Side-chain replacements in a minibinder against a Hahella peptide chain release factor family protein

Target sequence: MNAYLNITPQSDADTFPDLLKVCVLYGERKALVSELLYEPSASAKRCGGPDFFIVKFYGPHAYEIMQKAPPFQGQGDHLAKLYPQWDEQANPTMAEQHLSIQYYANDTPDSPMVRQTSSNVCLTHLPTGIVVCCEYSRSRFKNVEEGKSLLCSYIHSLGAACV

Starting binder sequence: QSVLEQFLRAYFRMFLRMFRRMLRDFFDYAEDVIEENEEGGGESEEEVEEKIMKHFKNMLRHFLKKMFRDFPRDYRIFLALDEFEEEEEEEQ

Structure prediction before any mutation:
């Protein structure tokens, strides 16, 4: 199963320094590909976006491999939450009436002469109030599709139903 | 195989993957710029090409600077991860 990782920004130098980099490099030691899906920003927070970074690890055993990384050994680090990508074949499509989608642009335009596109997405599951964001692509479609998977997976990781 | 060799192989794989992502983002940018110019039509082909190339040069410069800056820190993290895994193997 692919894996998602939520990392709250570090405020204490005594924890695993640079938890994001520790996890990414552990994945690289295991030949996993990783992708930063979301970084908190002012624009995202106006849409209700979360205050943690979101990373995806790709591979048929990515979740099982990443569970062995230092932050997840023993009791685990509360700043890092690892969860599997929910099985799409067993996952009912989230009801459209339960999903709210907002689009936002990056805080800093790429160029003042090019129109800033709002391809980043912020998805809210209305019954639970859970919010995720996805900004890894310049394509709205790709961000929405990944964002739906991310939202459903996160909801399940919290013990709730994503219906 | 030494820890340094393992790191260099892992770092090179990461470098190539991040470079491919940078290229993907660049091509997406270039497509957007071309499409907007075709719809709005305010710039010559040379002006569009110059804007695109300037953006690529900036992206590449930023990418390389970041990769070289992070190299020694990433190596130290990799050494610590190698030590962590050795300790786990001994506990089994």
């Amino acid at each position: 199963m692919n894996a998602y990782l939520n990392i709250t920004p570090q405020s204490d130098a005594d924890t695993f320094p640079d938890l994001l980099k520790v996890c990414v490099l552990y994945g690289e030691r295991k030949a996993l590909v990783s992708e930063l899906l979301y970084e908190p920003s002012a624009s995202a927070k106006r849409c209700g976006g979360p205050d943690f970074f979101i990373v995806k690890f790709y591979g048929p055993h990515a979740y099982e491999i990443m569970q062995k990384a230092p932050p997840f050994q023993g009791q685990g680090d509360h700043l890092a939450k690892l969860y599997p990508q929910w099985d799409e074949q067993a996952n009912p499509t989230m009801a459209e009436q339960h999903l709210s989608i907002q689009y936002y642009a990056n805080d800093t335009p790429d160029s003042p002469m090019v129109r800033q596109t709002s391809s980043n997405v912020c998805l809210t599951h209305l019954p639970t109030g859970i919010v995720v964001c996805c900004e890894y692509s310049r394509s709205r479609f790709k961000n929405v599709e990944e964002g739906k998977s991310l939202l459903c997976s996160y909801i399940h990781s919290l013990g709730a139903a994503c219906v | 195989q030494s820890v340094l060799e393992q790191f260099l192989r892992a770092y090179f794989r990461m470098f190539l993957r991040m470079f491919r992502r940078m290229l993907r983002d660049f091509f997406d940018y270039a497509e957007d710029v071309i499409e907007e110019n075709e719809e709005g039509g305010g710039e010559s082909e040379e002006e569009v090409e110059e804007k695109i190339m300037k953006h690529f040069k900036n992206m590449l410069r930023h990418f390389l600077k970041k990769m070289f800056r992070d190299f020694p820190r990433d190596y130290r993290i990799f050494l610590a991860l190698d030590e962590f895994e050795e300790e786990e193997e001994e506990e089994q």

The target was a peptide chain release factor family protein from an unclassified Hahella, and the 92-residue binder met it with two helices. In the starting model, helix 2 laid I77, F78, L81 and F84 across a patch formed by target K21, V22, L25, Y26, R29, P70 and Q73, with salt bridges to target D18, K21, R29 and K30. Helix 1 presented arginines to target E28 and E35, and acidic side chains to the target loop residues R115 and R138.

All structures and outcomes described here were computed, and none was measured. In each round, a variant was compared with the reference, meaning the best design up to that point.

In round 1, L81W was set against the starting design, and the predicted advantage in binding went to the reference. Binder L81, in helix 2, had nestled among target L25, Y26, R29 and P70. Tryptophan kept these neighbors and reached target V22, but the binder shifted. Although new contacts formed near its N terminus, binder I77 left target V22 and L25, and binder R17 lost its salt bridge to target E28. The indole was probably too bulky to fit without displacing the helix, and leucine was retained.

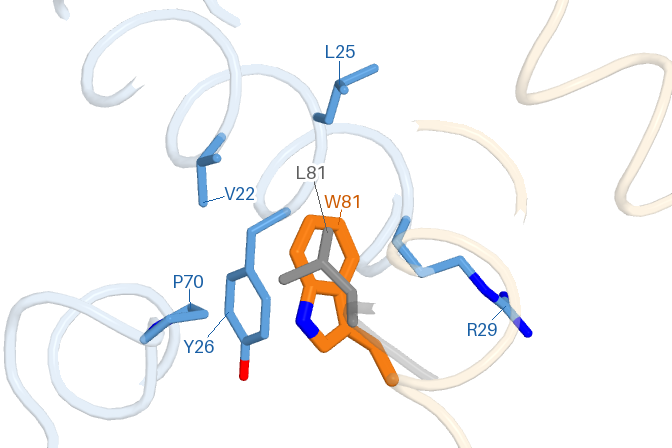
L81W beside target V22, L25, Y26, R29 and P70, with the old side chain in gray, the new one in orange and target residues in blue. In every panel, a dashed line is a polar contact in that particular model; the text follows the consensus of the predictions, so the two can differ.

In round 2, the predicted effect of R24K on binding was favorable. This helix 1 replacement gave up a salt bridge to target E35, and the lysine only grazed target S137. The gains lay elsewhere: binder R21 hydrogen-bonded to the backbone of target L36, binder D28 paired with target R138, and binder D32 settled against target R115. The slimmer cation may have let the rest of the helix sit better. R24K was carried forward.

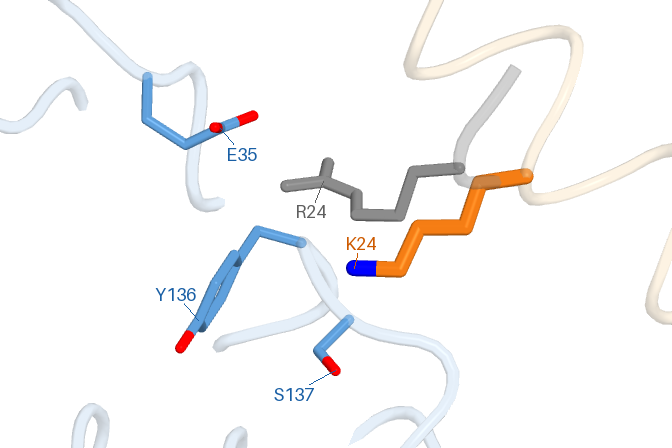
R24K with target E35, Y136 and S137.

Modeling in round 3 suggested that R21I greatly loosened binding relative to the reference. The arginine, in helix 1, had donated a hydrogen bond to the backbone of target L36, which a short, branched hydrocarbon cannot do. That loss was a plausible cause, although the variant could not be placed reliably on the target and its contacts remained unknown. The binder kept R21.

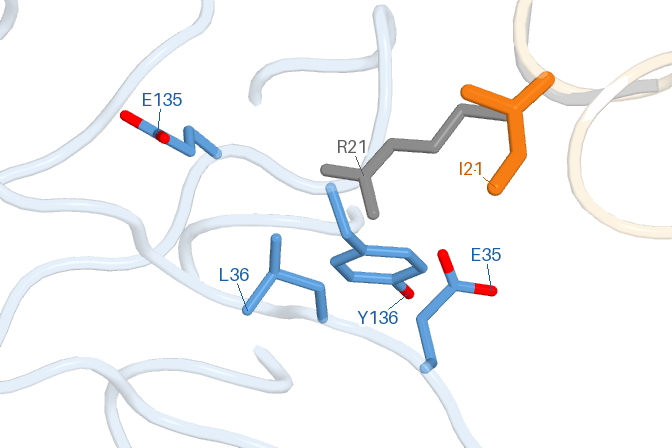
R21I, with the variant laid onto the earlier design's pose, near target E35, L36, E135 and Y136.

Carrying M14A + Y29Q + K51R + D82A in round 4, the binder was predicted to bind far worse than the reference. In helix 1, M14A traded packing against target V24 and L25 for a glancing contact with target E28, while position 29 stayed peripheral. In helix 2, D82A removed a salt bridge to target R29, and R51 gained packing and a backbone hydrogen bond at target M113. The binder shifted, forming contacts with target V114 and R115 but losing those gained in round 2. Either alanine could have been costly, but no replacement was tested alone, and all four were discarded.

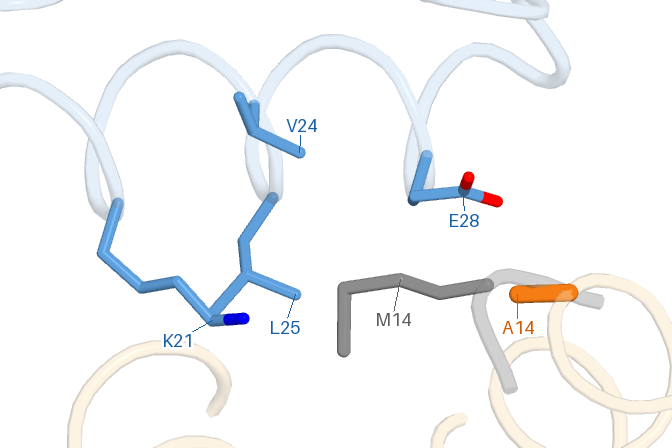
M14A with target K21, V24, L25 and E28.

In round 5, D32Y + E36N + R73Q + F84L left the computed hold on the target much looser. In the reference, binder D32 in helix 1 and R73 in helix 2 had formed salt bridges to target R115 and D18, respectively. Binder F84 had rested on target P70 and Q73, and binder E36 had only brushed target V114. The variant had no dependable binding geometry. Removing both charge pairs and an aromatic ring could account for this, but the contributions could not be separated. The reference stood.

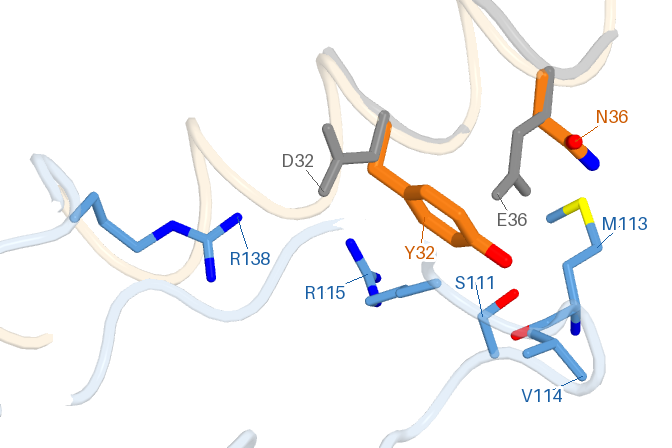
D32Y + E36N, with the variant laid onto the earlier design's pose, near target S111, M113, V114, R115 and R138.

Round 6 compared F84I alone with the reference, and predicted binding favored the reference by a wide margin. Without the helix 2 phenylalanine that had covered target P70 and Q73, the placement of the binder was again uncertain. Aromatic rings stack well against proline, so the result suggested a need for a flat face or longer reach, beyond hydrophobicity alone. F84 was kept.

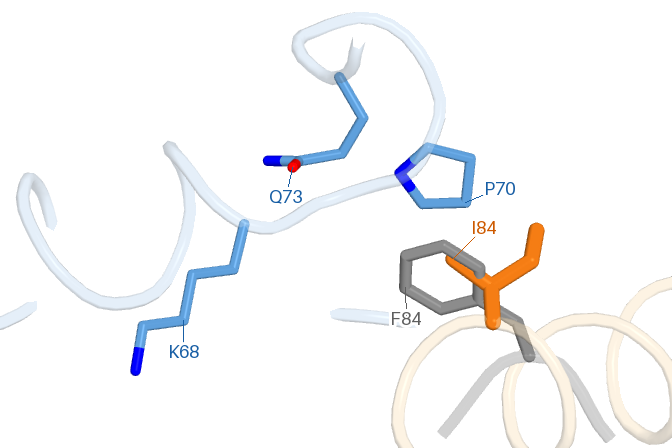
F84I with target K68, P70 and Q73.

In round 7, V33A had essentially no computed effect on binding. Neither valine nor alanine at this helix 1 position made a persistent contact with the target in these models, so trimming the side chain presumably cost little. Valine stayed in the reference.

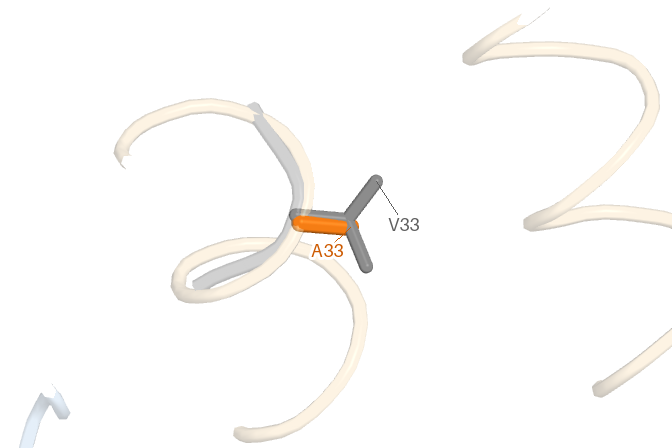
V33A, with the old binder laid onto the new pose and no target residue close enough to be drawn.

The modeled complex in round 8 suggested that E31D tightened binding. The glutamate in helix 1 had lacked a stable partner, whereas aspartate formed a salt bridge to target R138. Because the charge was unchanged, the benefit probably came from geometry, with the shorter, less flexible side chain holding its carboxylate where the arginine could meet it. E31D joined R24K in the reference.

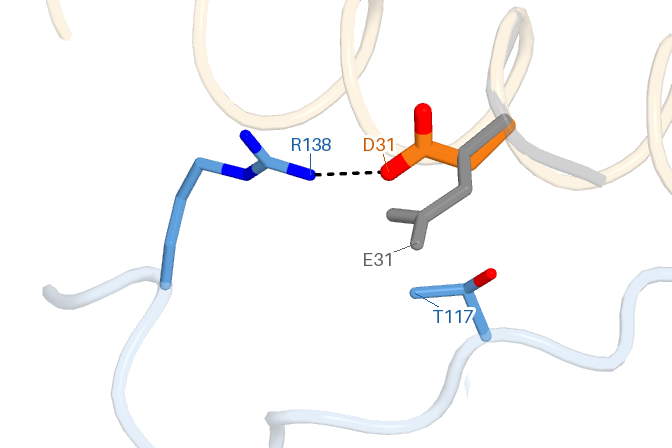
E31D, with the old binder laid onto the new pose, near target T117 and R138.

With K24R in round 9, the binder was expected to bind far worse than the reference. By this stage, binder K24 was hydrogen-bonded to target N120 and lay along target Y136, S137 and R138. The restored arginine merely skimmed target E35. Binder R21 also lost a salt bridge to target E135, and binder F27 and D32 came away from target R138 and Q116, although binder F84 gained contact with target Q73. Together with round 2, this suggested that the broad guanidinium group fitted poorly in a site that suited lysine. K24 was retained.

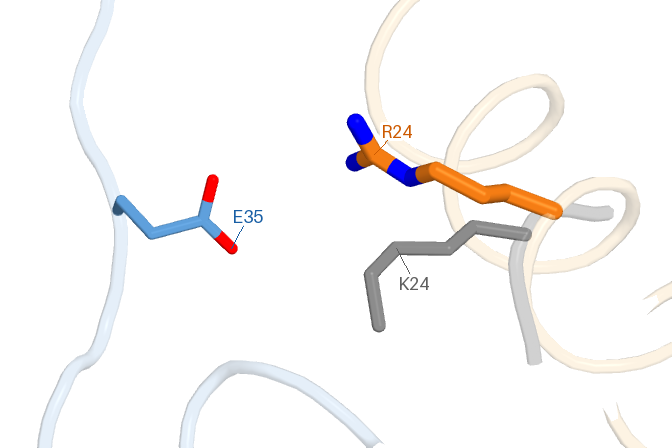
K24R, with the old binder laid onto the new pose, near target E35.

In round 10, D25K + F27L + D70E + E91L made the predicted hold on the target tighter. In helix 1, K25 still lay against target N106 but gave up the aspartate's hydrogen bonds to target N106 and R115 and its salt bridge to the latter. Binder L27 preserved packing against target R138. In helix 2, E70 preserved a salt bridge to target K21, and position 91 had no lasting contact in either form. Elsewhere, binder R21 paired with target E39, binder K24 hydrogen-bonded to target N106, and binder E35 paired with target R115. This rearranged polar network may have outweighed the losses, though no single replacement could be credited. All four were carried forward.

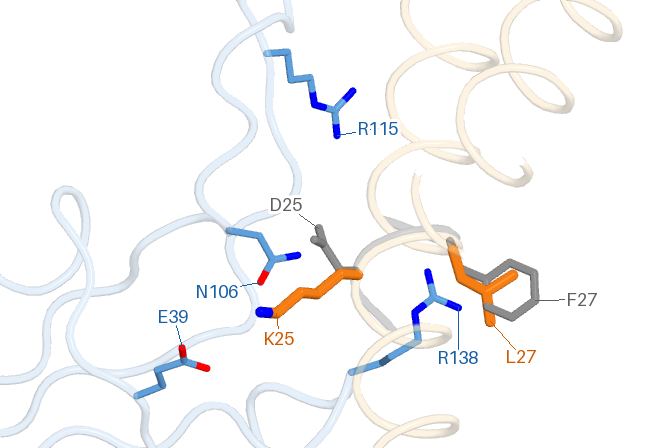
D25K + F27L with target E39, N106, R115 and R138.

Round 11, N58R versus the reference, ended in a tie in predicted binding. The helix 2 asparagine had had no regular partner, and arginine reached target D110 to form a salt bridge, while binder F78 lost contact with target L25. The new ion pair may have done little more than repay the cost of desolvating and ordering its side chains. It was not adopted.

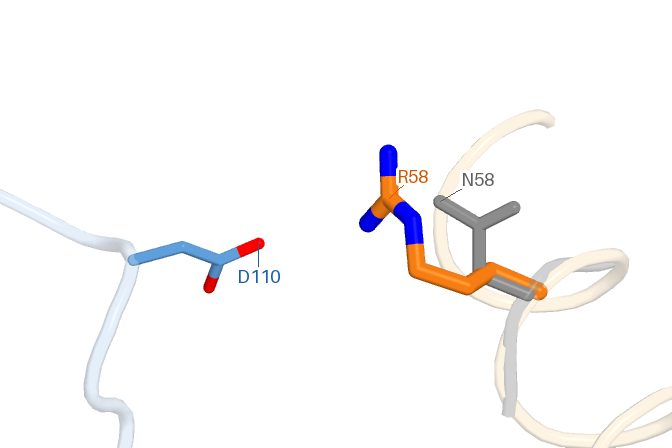
N58R with target D110.

In round 12, the computed effect of E70A on binding was unfavorable. The helix 2 glutamate had formed a salt bridge to target K21, which alanine scarcely reached. Binder M14 gained contact with target V24, and binder F78 again left target L25. Since the latter change had accompanied a tie in round 11, the missing carboxylate was the likelier cause, consistent with both aspartate and glutamate having paired with this lysine. E70 remained.

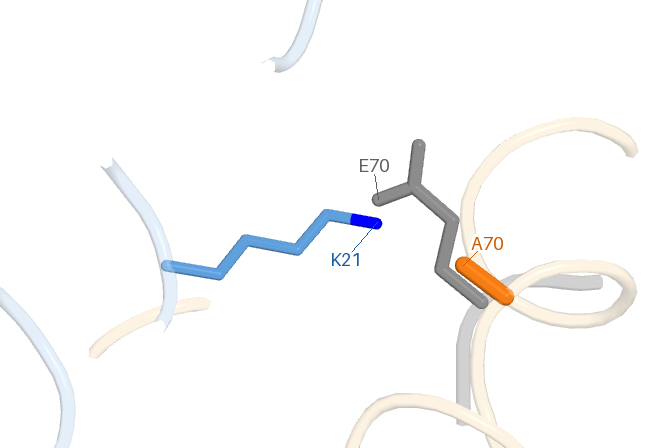
E70A with target K21.

The model in round 13 indicated that E36Y did not appreciably change binding. The helix 1 glutamate had leaned on target M113 without forming a salt bridge, and tyrosine made only marginal contact with target V114. Binder M14 again picked up target V24. Position 36 appeared to contribute little, and the reference was unchanged.

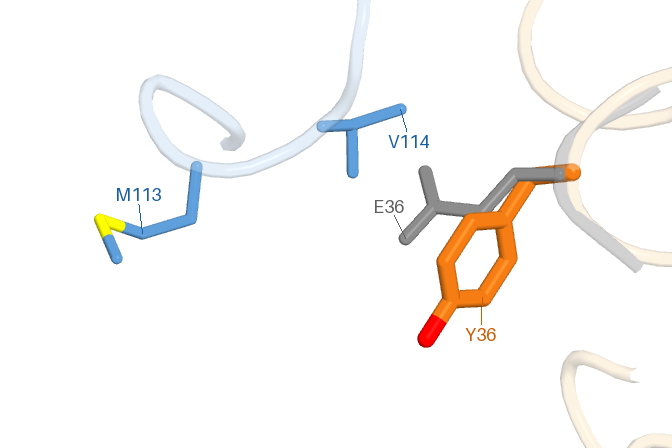
E36Y with target M113 and V114.

Bearing H62N in round 14, the binder was predicted to bind much like the reference. Neither side chain at this helix 2 position engaged the target consistently, which probably explained the tolerance. Histidine was kept.

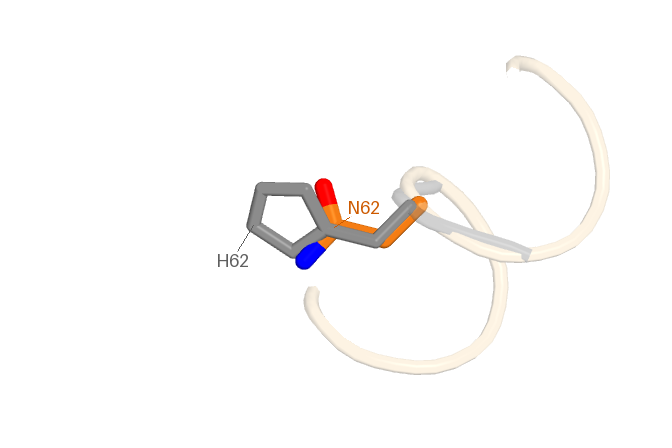
H62N, with no target residue close enough to be drawn.

In round 15, Q6E left the modeled hold on the target about as it was. Glutamine and glutamate, early in helix 1, each lay at the fringe of target R29. The added negative charge produced no salt bridge, perhaps because it was poorly placed for one, and the replacement was not carried forward.

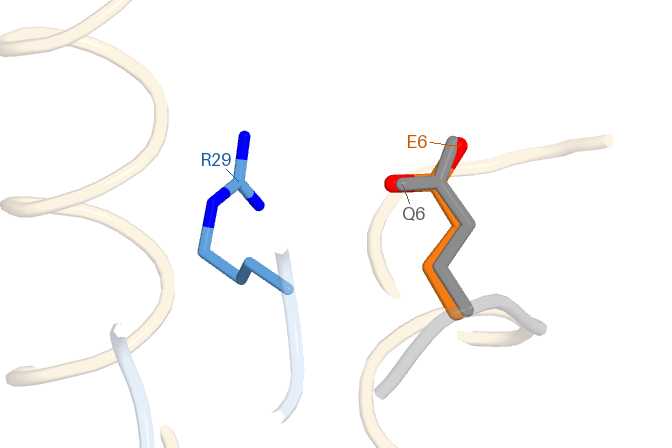
Q6E with target R29.

The best design overall was that of round 10, which carried R24K + D25K + F27L + E31D + D70E + E91L and was predicted to bind far better than the starting design, with a confidently modeled interface.

Final binder sequence: QSVLEQFLRAYFRMFLRMFRRMLKKFLDYADDVIEENEEGGGESEEEVEEKIMKHFKNMLRHFLKKMFREFPRDYRIFLALDEFEEEEEELQ

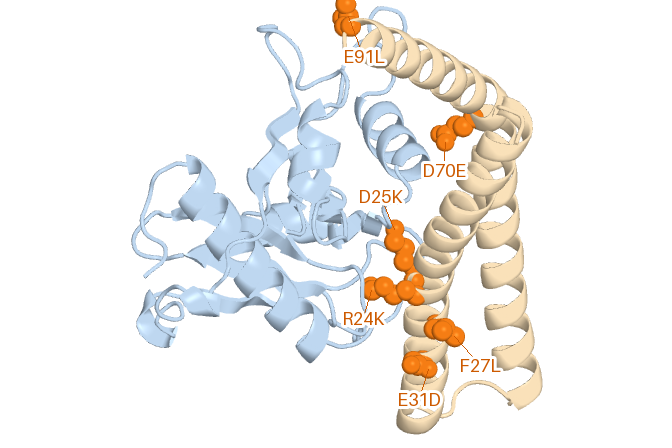
The whole final complex, with the target in pale blue, the binder in pale orange and the side chains that differ from the start as orange spheres.

Taken together, the predictions favored a binder with a largely polar helix 1 whose side chains matched the target in shape as well as charge. They favored arginine at binder position 21, reaching target E39, E135 and the L36 backbone; lysine at 24, hydrogen-bonded to target N106, N120 and the E135 backbone; and aspartate at 31, joining binder D28 at target R138. Binder R13 and R17 also paired with target E28, and binder E35 and E39 with target R115, although these positions were never varied.

On helix 2, the predictions favored a hydrophobic strip bordered by acids. Leucine at 81 and phenylalanine at 84, alongside I77 and F78, covered the target surface around L25, Y26 and P70, and a carboxylate at 70 met target K21. Binder D74, D82 and E85 added salt bridges to target K21, R29 and K30, but were not tested individually. The models argued against isoleucine at binder position 21 or 84, arginine at 24, alanine at 70 and tryptophan at 81, and against removing several established contacts at once. The replacements tried at binder positions 6, 33, 36, 58 and 62 offered no predicted gain.